The target, a predicted SnoaL-like aldol condensation-catalyzing enzyme from Nonomuraea maritima, has the sequence: MTDNKSIVQQALTALVATGDVDALAPLLRDDFVHHRPDSTSASKAEWLAAVRAALVPLAGMHVEIQHLLADGDHVVMHSRRRLPGGTAEIAVVDVWRLDDGLIAEAWEIIEPVSRAAANLTWWEPADH

The starting design, a 63-residue minibinder, has the sequence: NRYVAELEAFIEENPRYGFLANMLRAVLYAALDSDDPEEREHYYDLFERLLEAYREAIEELRQ

The site spans the target helix bearing E46, A50 and A53, the loops at P57–L58 and L83–A88, and nearby residues including R36, I110 and R115. The binder meets it with helices 2 and 3 and the loop preceding helix 2. All structures and outcomes described here are computed predictions, and none has been measured. Each variant is made from, and compared with, the best design so far, termed the working design.

## Variant 1: A9R

With A9R, the binder is predicted to bind the target as before. Neither side chain makes a lasting target contact from this position in helix 1. Contacts shift around binder F19, N22 and Y43 to no net effect, and A9 is retained.

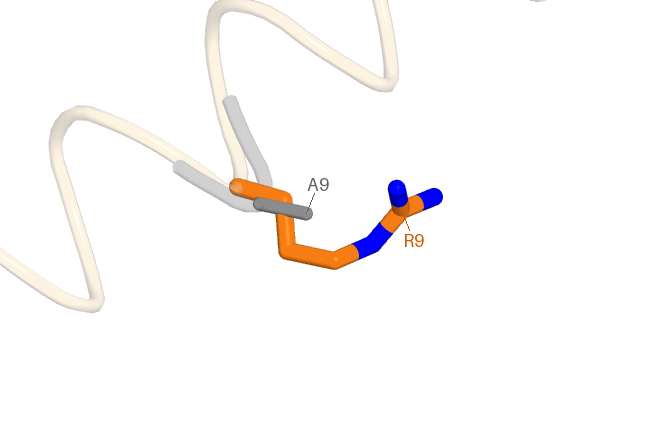
Binder substitution A9R, with the old side chain in gray and the new in orange; target residues, blue in close-ups, are too distant to appear. The close-ups each come from a single predicted structure, whose polar contacts are dashed; the description keeps to bonds found in a majority of the models.

## Variant 2: E12R

Predicted affinity after E12R is unchanged. This helix 1 position also lies away from the target, which probably explains why a charge reversal is tolerated. The working design keeps E12.

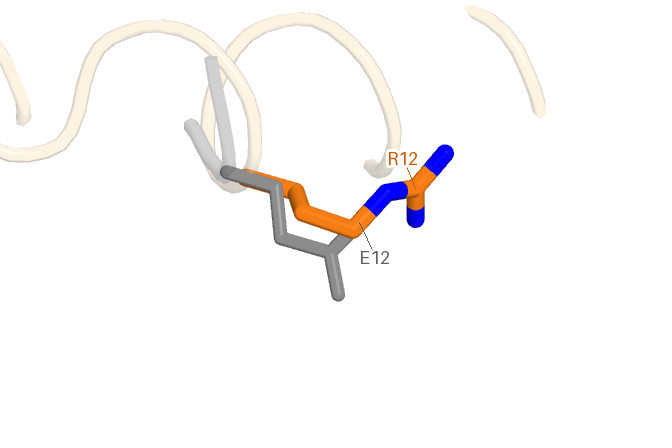
E12R, with no target residue near enough to draw.

## Variant 3: A26I

The modelled effect of A26I on binding is favorable. The alanine in helix 2 only grazes target L83, I90, I110 and P112, whereas isoleucine rests against I110 and P112. Better filling of this hydrophobic patch seems to outweigh the contacts lost by binder F19, M23 and Y29. A26I enters the working design.

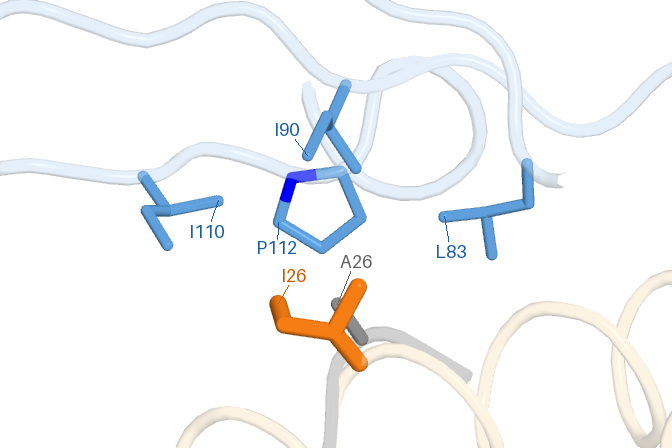
A26I beside target L83, I90, I110 and P112.

## Variant 4: Y43L+L61R

With Y43L+L61R, the binder is expected to bind far less readily. Binder Y43, in helix 3, lies against target L83, G86 and A88 and hydrogen-bonds to the backbone of G86–A88. Leucine keeps only the A88 contact. Further along the helix, binder R61 stays against target E46 but exchanges A49 for A45. Loss of the tyrosine's hold on the loop is a plausible cause, although the substitutions are not separated, and both are discarded.

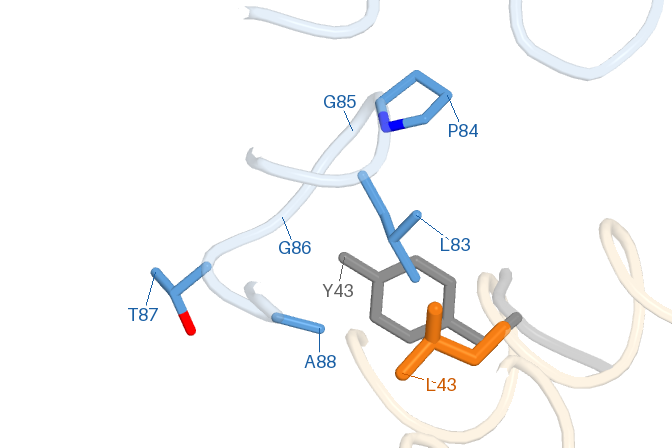
Y43L against the target loop L83–A88.

## Variant 5: Y43I+A53M

Computed affinity after Y43I+A53M is reduced. Isoleucine scarcely reaches target A88 and has no hydroxyl to offer the loop backbone, while binder E39 and L46 also lose some packing. The new methionine keeps the contact with target A53 and adds target V56. Removal of Y43 is again the suspected cause, though not an isolated one, and neither substitution is kept.

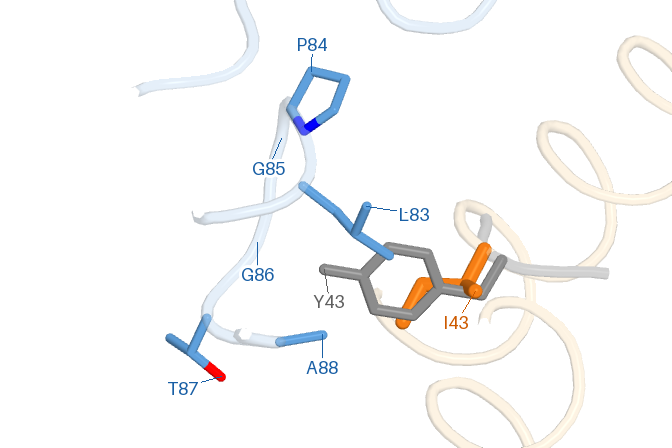
Y43I against the target loop L83–A88.

## Variant 6: E39K

The predicted effect of E39K is detrimental. The glutamate, in helix 3, touches target G86 and hydrogen-bonds to both the backbone and side chain of T87. Lysine, whose side chain cannot accept hydrogen bonds, only brushes T87, and binder Y43 loses contact with target G86. E39 and Y43 therefore appear to hold this loop together, and E39 stays.

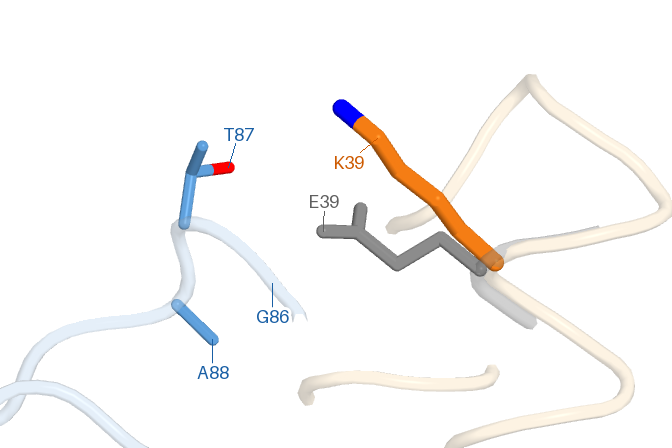
E39K near target G86, T87 and A88.

## Variant 7: R16K+F19W

Carrying R16K+F19W, the binder is modelled to bind about as readily as before. Lysine preserves the positive charge in the binder loop and its salt bridge to target E46. Tryptophan, in helix 2, keeps target A42, E46 and A50 but loses R36, while binder M23 regains target L58. These conservative changes are not adopted.

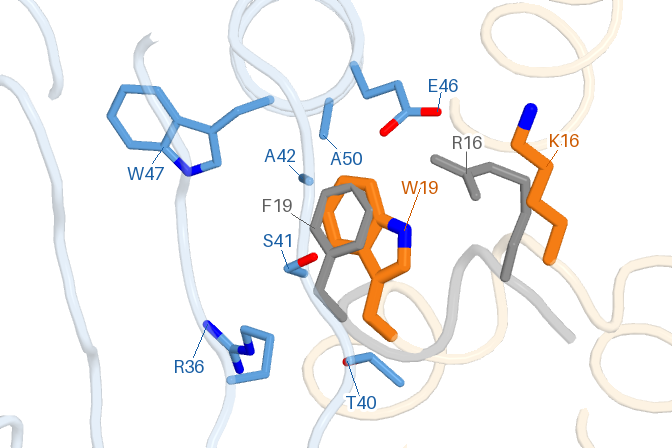
R16K+F19W with nearby target residues, including R36, A42, E46 and A50.

## Variant 8: A57G

Predicted affinity falls after A57G. The alanine makes only glancing contact with target A49 and A53, and glycine still grazes A49, so the contacts explain little. Glycine's flexibility may destabilize helix 3. The binder retains A57.

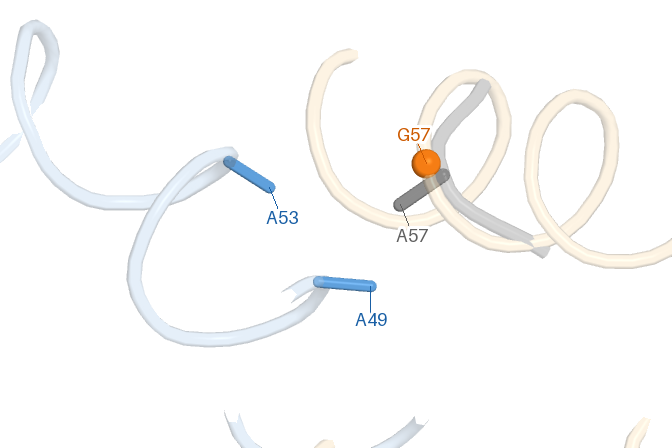
A57G opposite target A49 and A53.

## Variant 9: Y29A+L46F

The computed effect of Y29A+L46F is strongly detrimental. Alanine in helix 2 gives up most of the tyrosine's packing against target R115. Phenylalanine in helix 3 keeps target P57 and L58 and adds P84. Either the loss at R115 or crowding by the new ring could be responsible, and the pair is dropped.

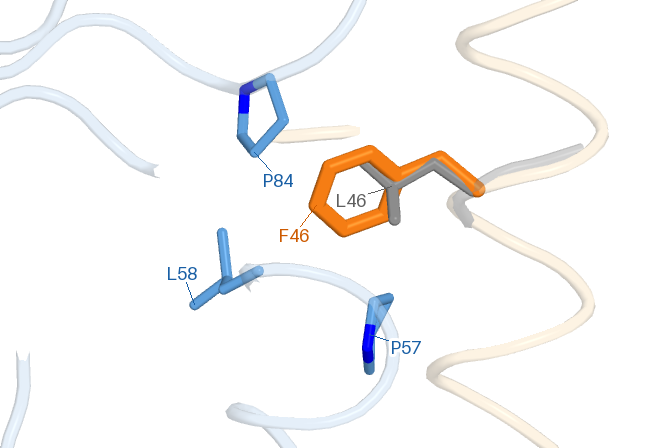
L46F among target P57, L58 and P84.

## Variant 10: F19W

With F19W alone, the binder is expected to bind as before. The larger ring keeps target R36, A42 and A50 and trades E46 for W47, while binder Y29 regains target P112. Extra aromatic surface here appears to add nothing, and the working design is unaltered.

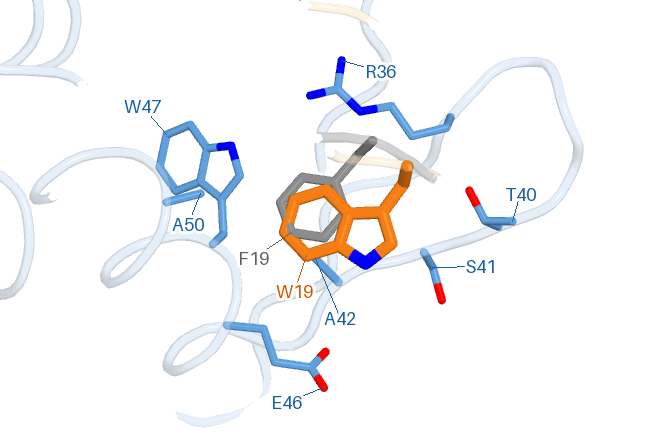
F19W with nearby target residues, including R36, A42, W47 and A50.

## Variant 11: L20Y+N22S

Modelled affinity after L20Y+N22S is improved. Both positions lie in helix 2. Tyrosine maintains the leucine's contact with target A50 and adds hydrogen bonds to the backbone of E46 and A50. Serine, like asparagine, sits against target R36, and binder F19 gains target H34 and W47. The benefit cannot be assigned to either substitution alone, and both are carried forward.

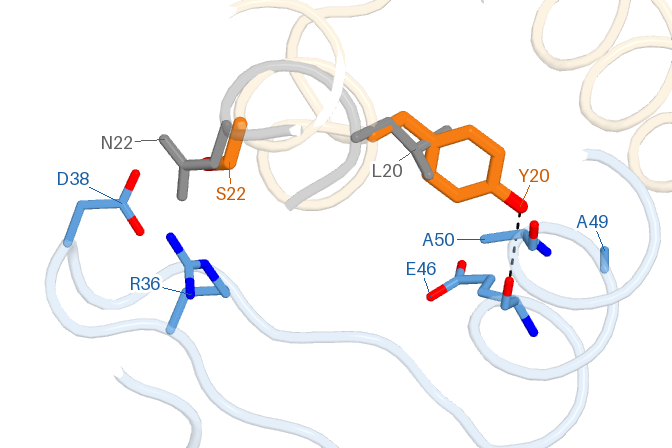
L20Y+N22S with target R36, D38, E46, A49 and A50.

## Variant 12: A53I+A57M

The predicted effect of A53I+A57M is severely unfavorable. Both helix 3 residues keep their partners, with binder I53 adding target V56 and binder M57 adding target A53. However, binder L61 loses target A45 and A49, and binder F19 loses target A42. The added bulk may wedge the closely apposed helices apart, and both alanines stay.

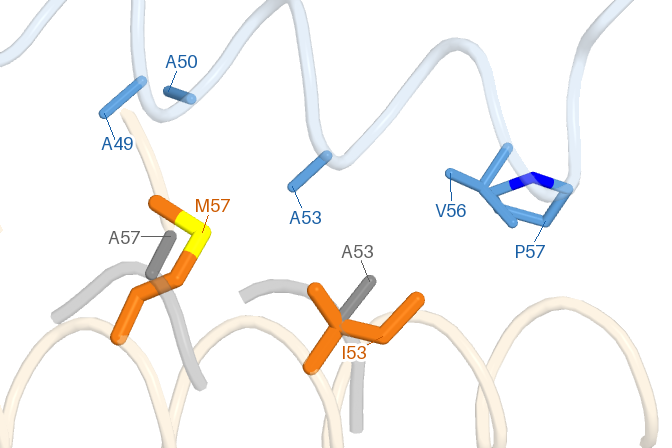
A53I+A57M facing target A49, A50, A53, V56 and P57.

## Variant 13: H42Y

With H42Y, the binder is predicted to bind much as before. The histidine in helix 3 hydrogen-bonds to the backbone of target P84 and touches G85, whereas tyrosine lies against both without that bond. The exchange appears roughly even, and H42 is retained.

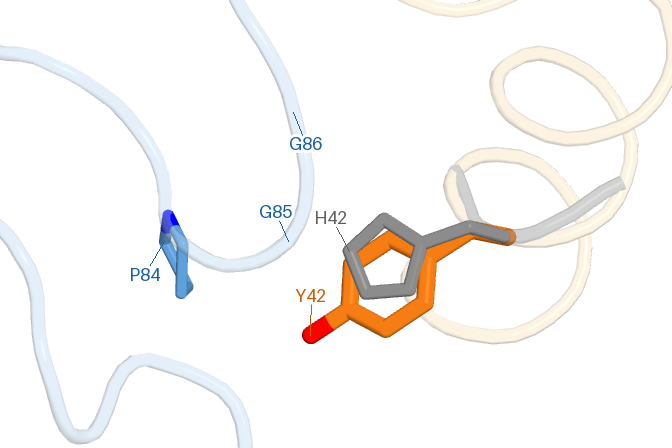
H42Y beside target P84, G85 and G86.

## Variant 14: Y20F

Computed affinity after Y20F is essentially unchanged. The ring still meets target A50, but the hydrogen bonds to the target backbone disappear, as does the contact of binder L61 with target A45. Those bonds thus seem dispensable, and the gain from L20Y+N22S more likely reflects the ring, the serine or both. Y20 remains in the working design.

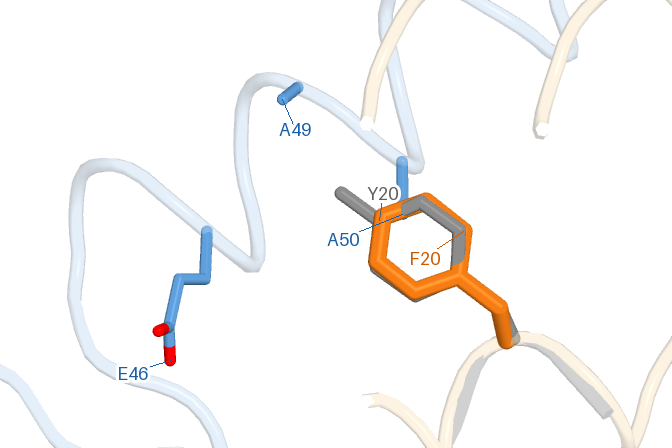
Y20F against target E46, A49 and A50.

## Variant 15: M23F+R49P

The modelled effect of M23F+R49P is strongly detrimental. Phenylalanine in helix 2 meets target L58 as methionine does, while proline loses most of the arginine's contact with target P57. Proline lacks a backbone amide hydrogen and probably disrupts helix 3, although a cost from phenylalanine cannot be excluded. Neither is kept.

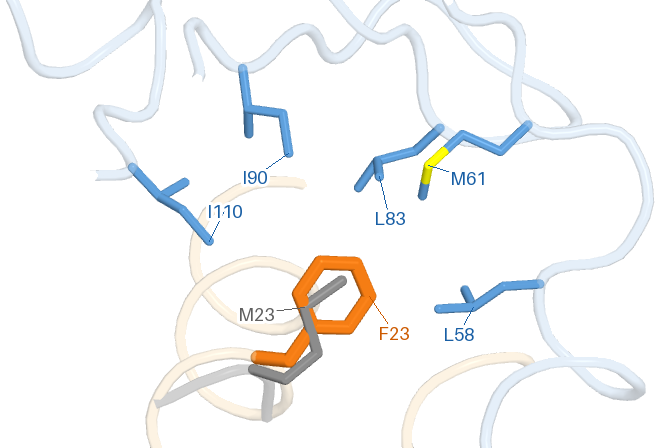
M23F among target L58, M61, L83, I90 and I110.

## Variant 16: F19S+L46I

With F19S+L46I, the binder is expected to bind more readily. Phenylalanine contacts target H34, R36, A42, W47 and A50, whereas serine merely skirts R36, T40 and A42. Isoleucine keeps target P57 but loses L58. These reduced contacts do not explain the improvement, and neither substitution is tested alone. Both join the working design.

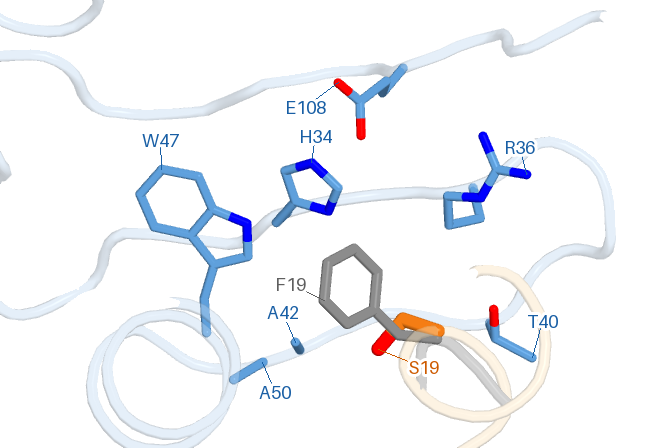
F19S with nearby target residues, including H34, R36, T40, A42 and W47.

## Variant 17: E48G

Predicted affinity after E48G is unchanged. Neither residue engages the target steadily from this position in helix 3. The contrast with A57G suggests that the cost of glycine depends on its location. E48 is retained.

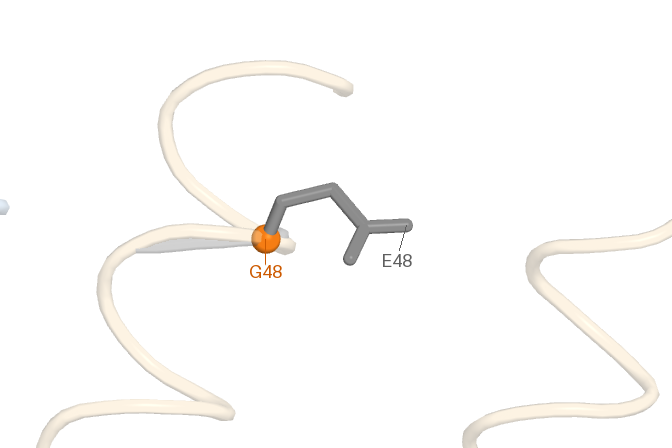
E48G, with no target residue within drawing range.

## Variant 18: I46M

The computed effect of I46M is neutral. Methionine exchanges target P57 for L58 and P84, and binder Y43 gains a hydrogen bond to the backbone of target L83. Either aliphatic side chain seems to suit this nonpolar surface, and I46 stays.

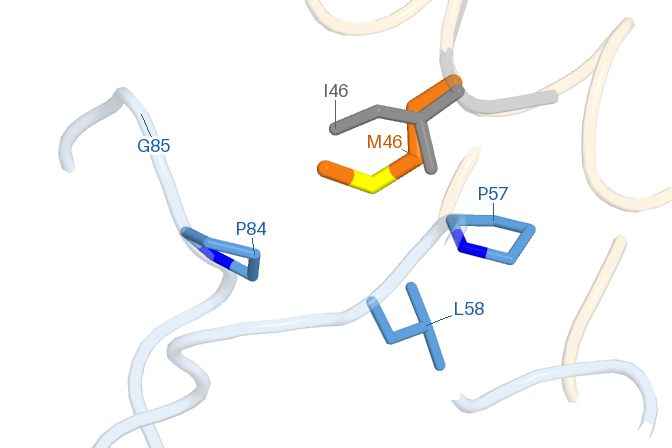
I46M among target P57, L58, P84 and G85.

## Variant 19: V27I

With V27I, the binder is modelled to bind as before. Valine in helix 2 lightly touches target L58, while isoleucine settles against L83. The added methyl group brings no evident benefit and is not adopted.

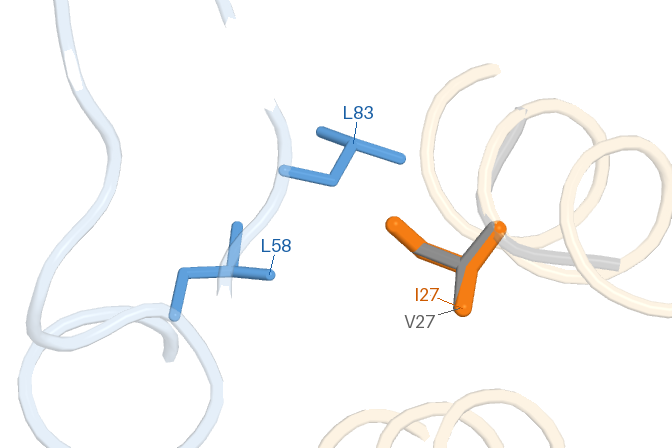
V27I near target L58 and L83.

## The final design and the target's preferences

The best design overall is variant 16, which carries F19S+L20Y+N22S+A26I+L46I. It is predicted to bind far better than the starting design, through a confidently modelled interface. Its sequence is: NRYVAELEAFIEENPRYGSYASMLRIVLYAALDSDDPEEREHYYDIFERLLEAYREAIEELRQ

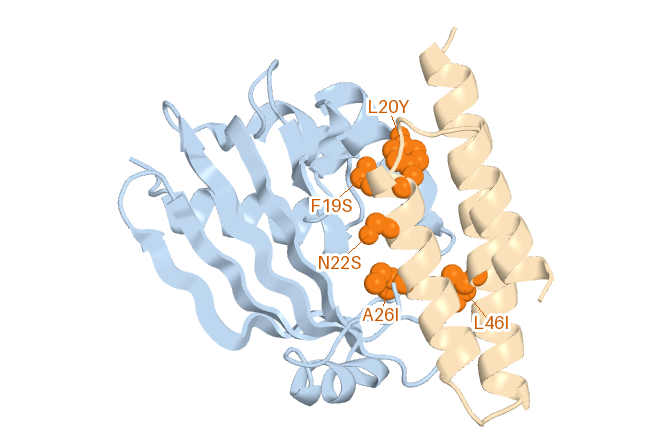
The final complex, with the target in pale blue, the binder in pale orange and the side chains that differ from the start as orange spheres.

The predictions favor a binder that holds the target loop L83–A88 with a hydrogen-bond acceptor, glutamate, at position 39 and a tyrosine at 43. They also favor isoleucine at binder position 26 against target I110, the only gain traced to a single substitution. An aromatic ring at 20 with serine at 22 is preferred as a pair, as is serine at 19 with isoleucine or methionine at 46. The modelled interface further retains a positive residue at 16 opposite target E46, binder Y29 and D33 against target R115, and binder L50, Y54 and L61 along the target helix, although their individual contributions are not established.

The predictions disfavor lysine at binder position 39 and glycine at 57, and they prefer alanines at 53 and 57 to a bulky pair. On the less direct evidence of paired substitutions, they also argue against aliphatic replacements for Y43, proline within helix 3, and trimming Y29 while placing a ring at 46. Additional contact is not reliably rewarded, and the predictions appear to favor side chains sized to the space available.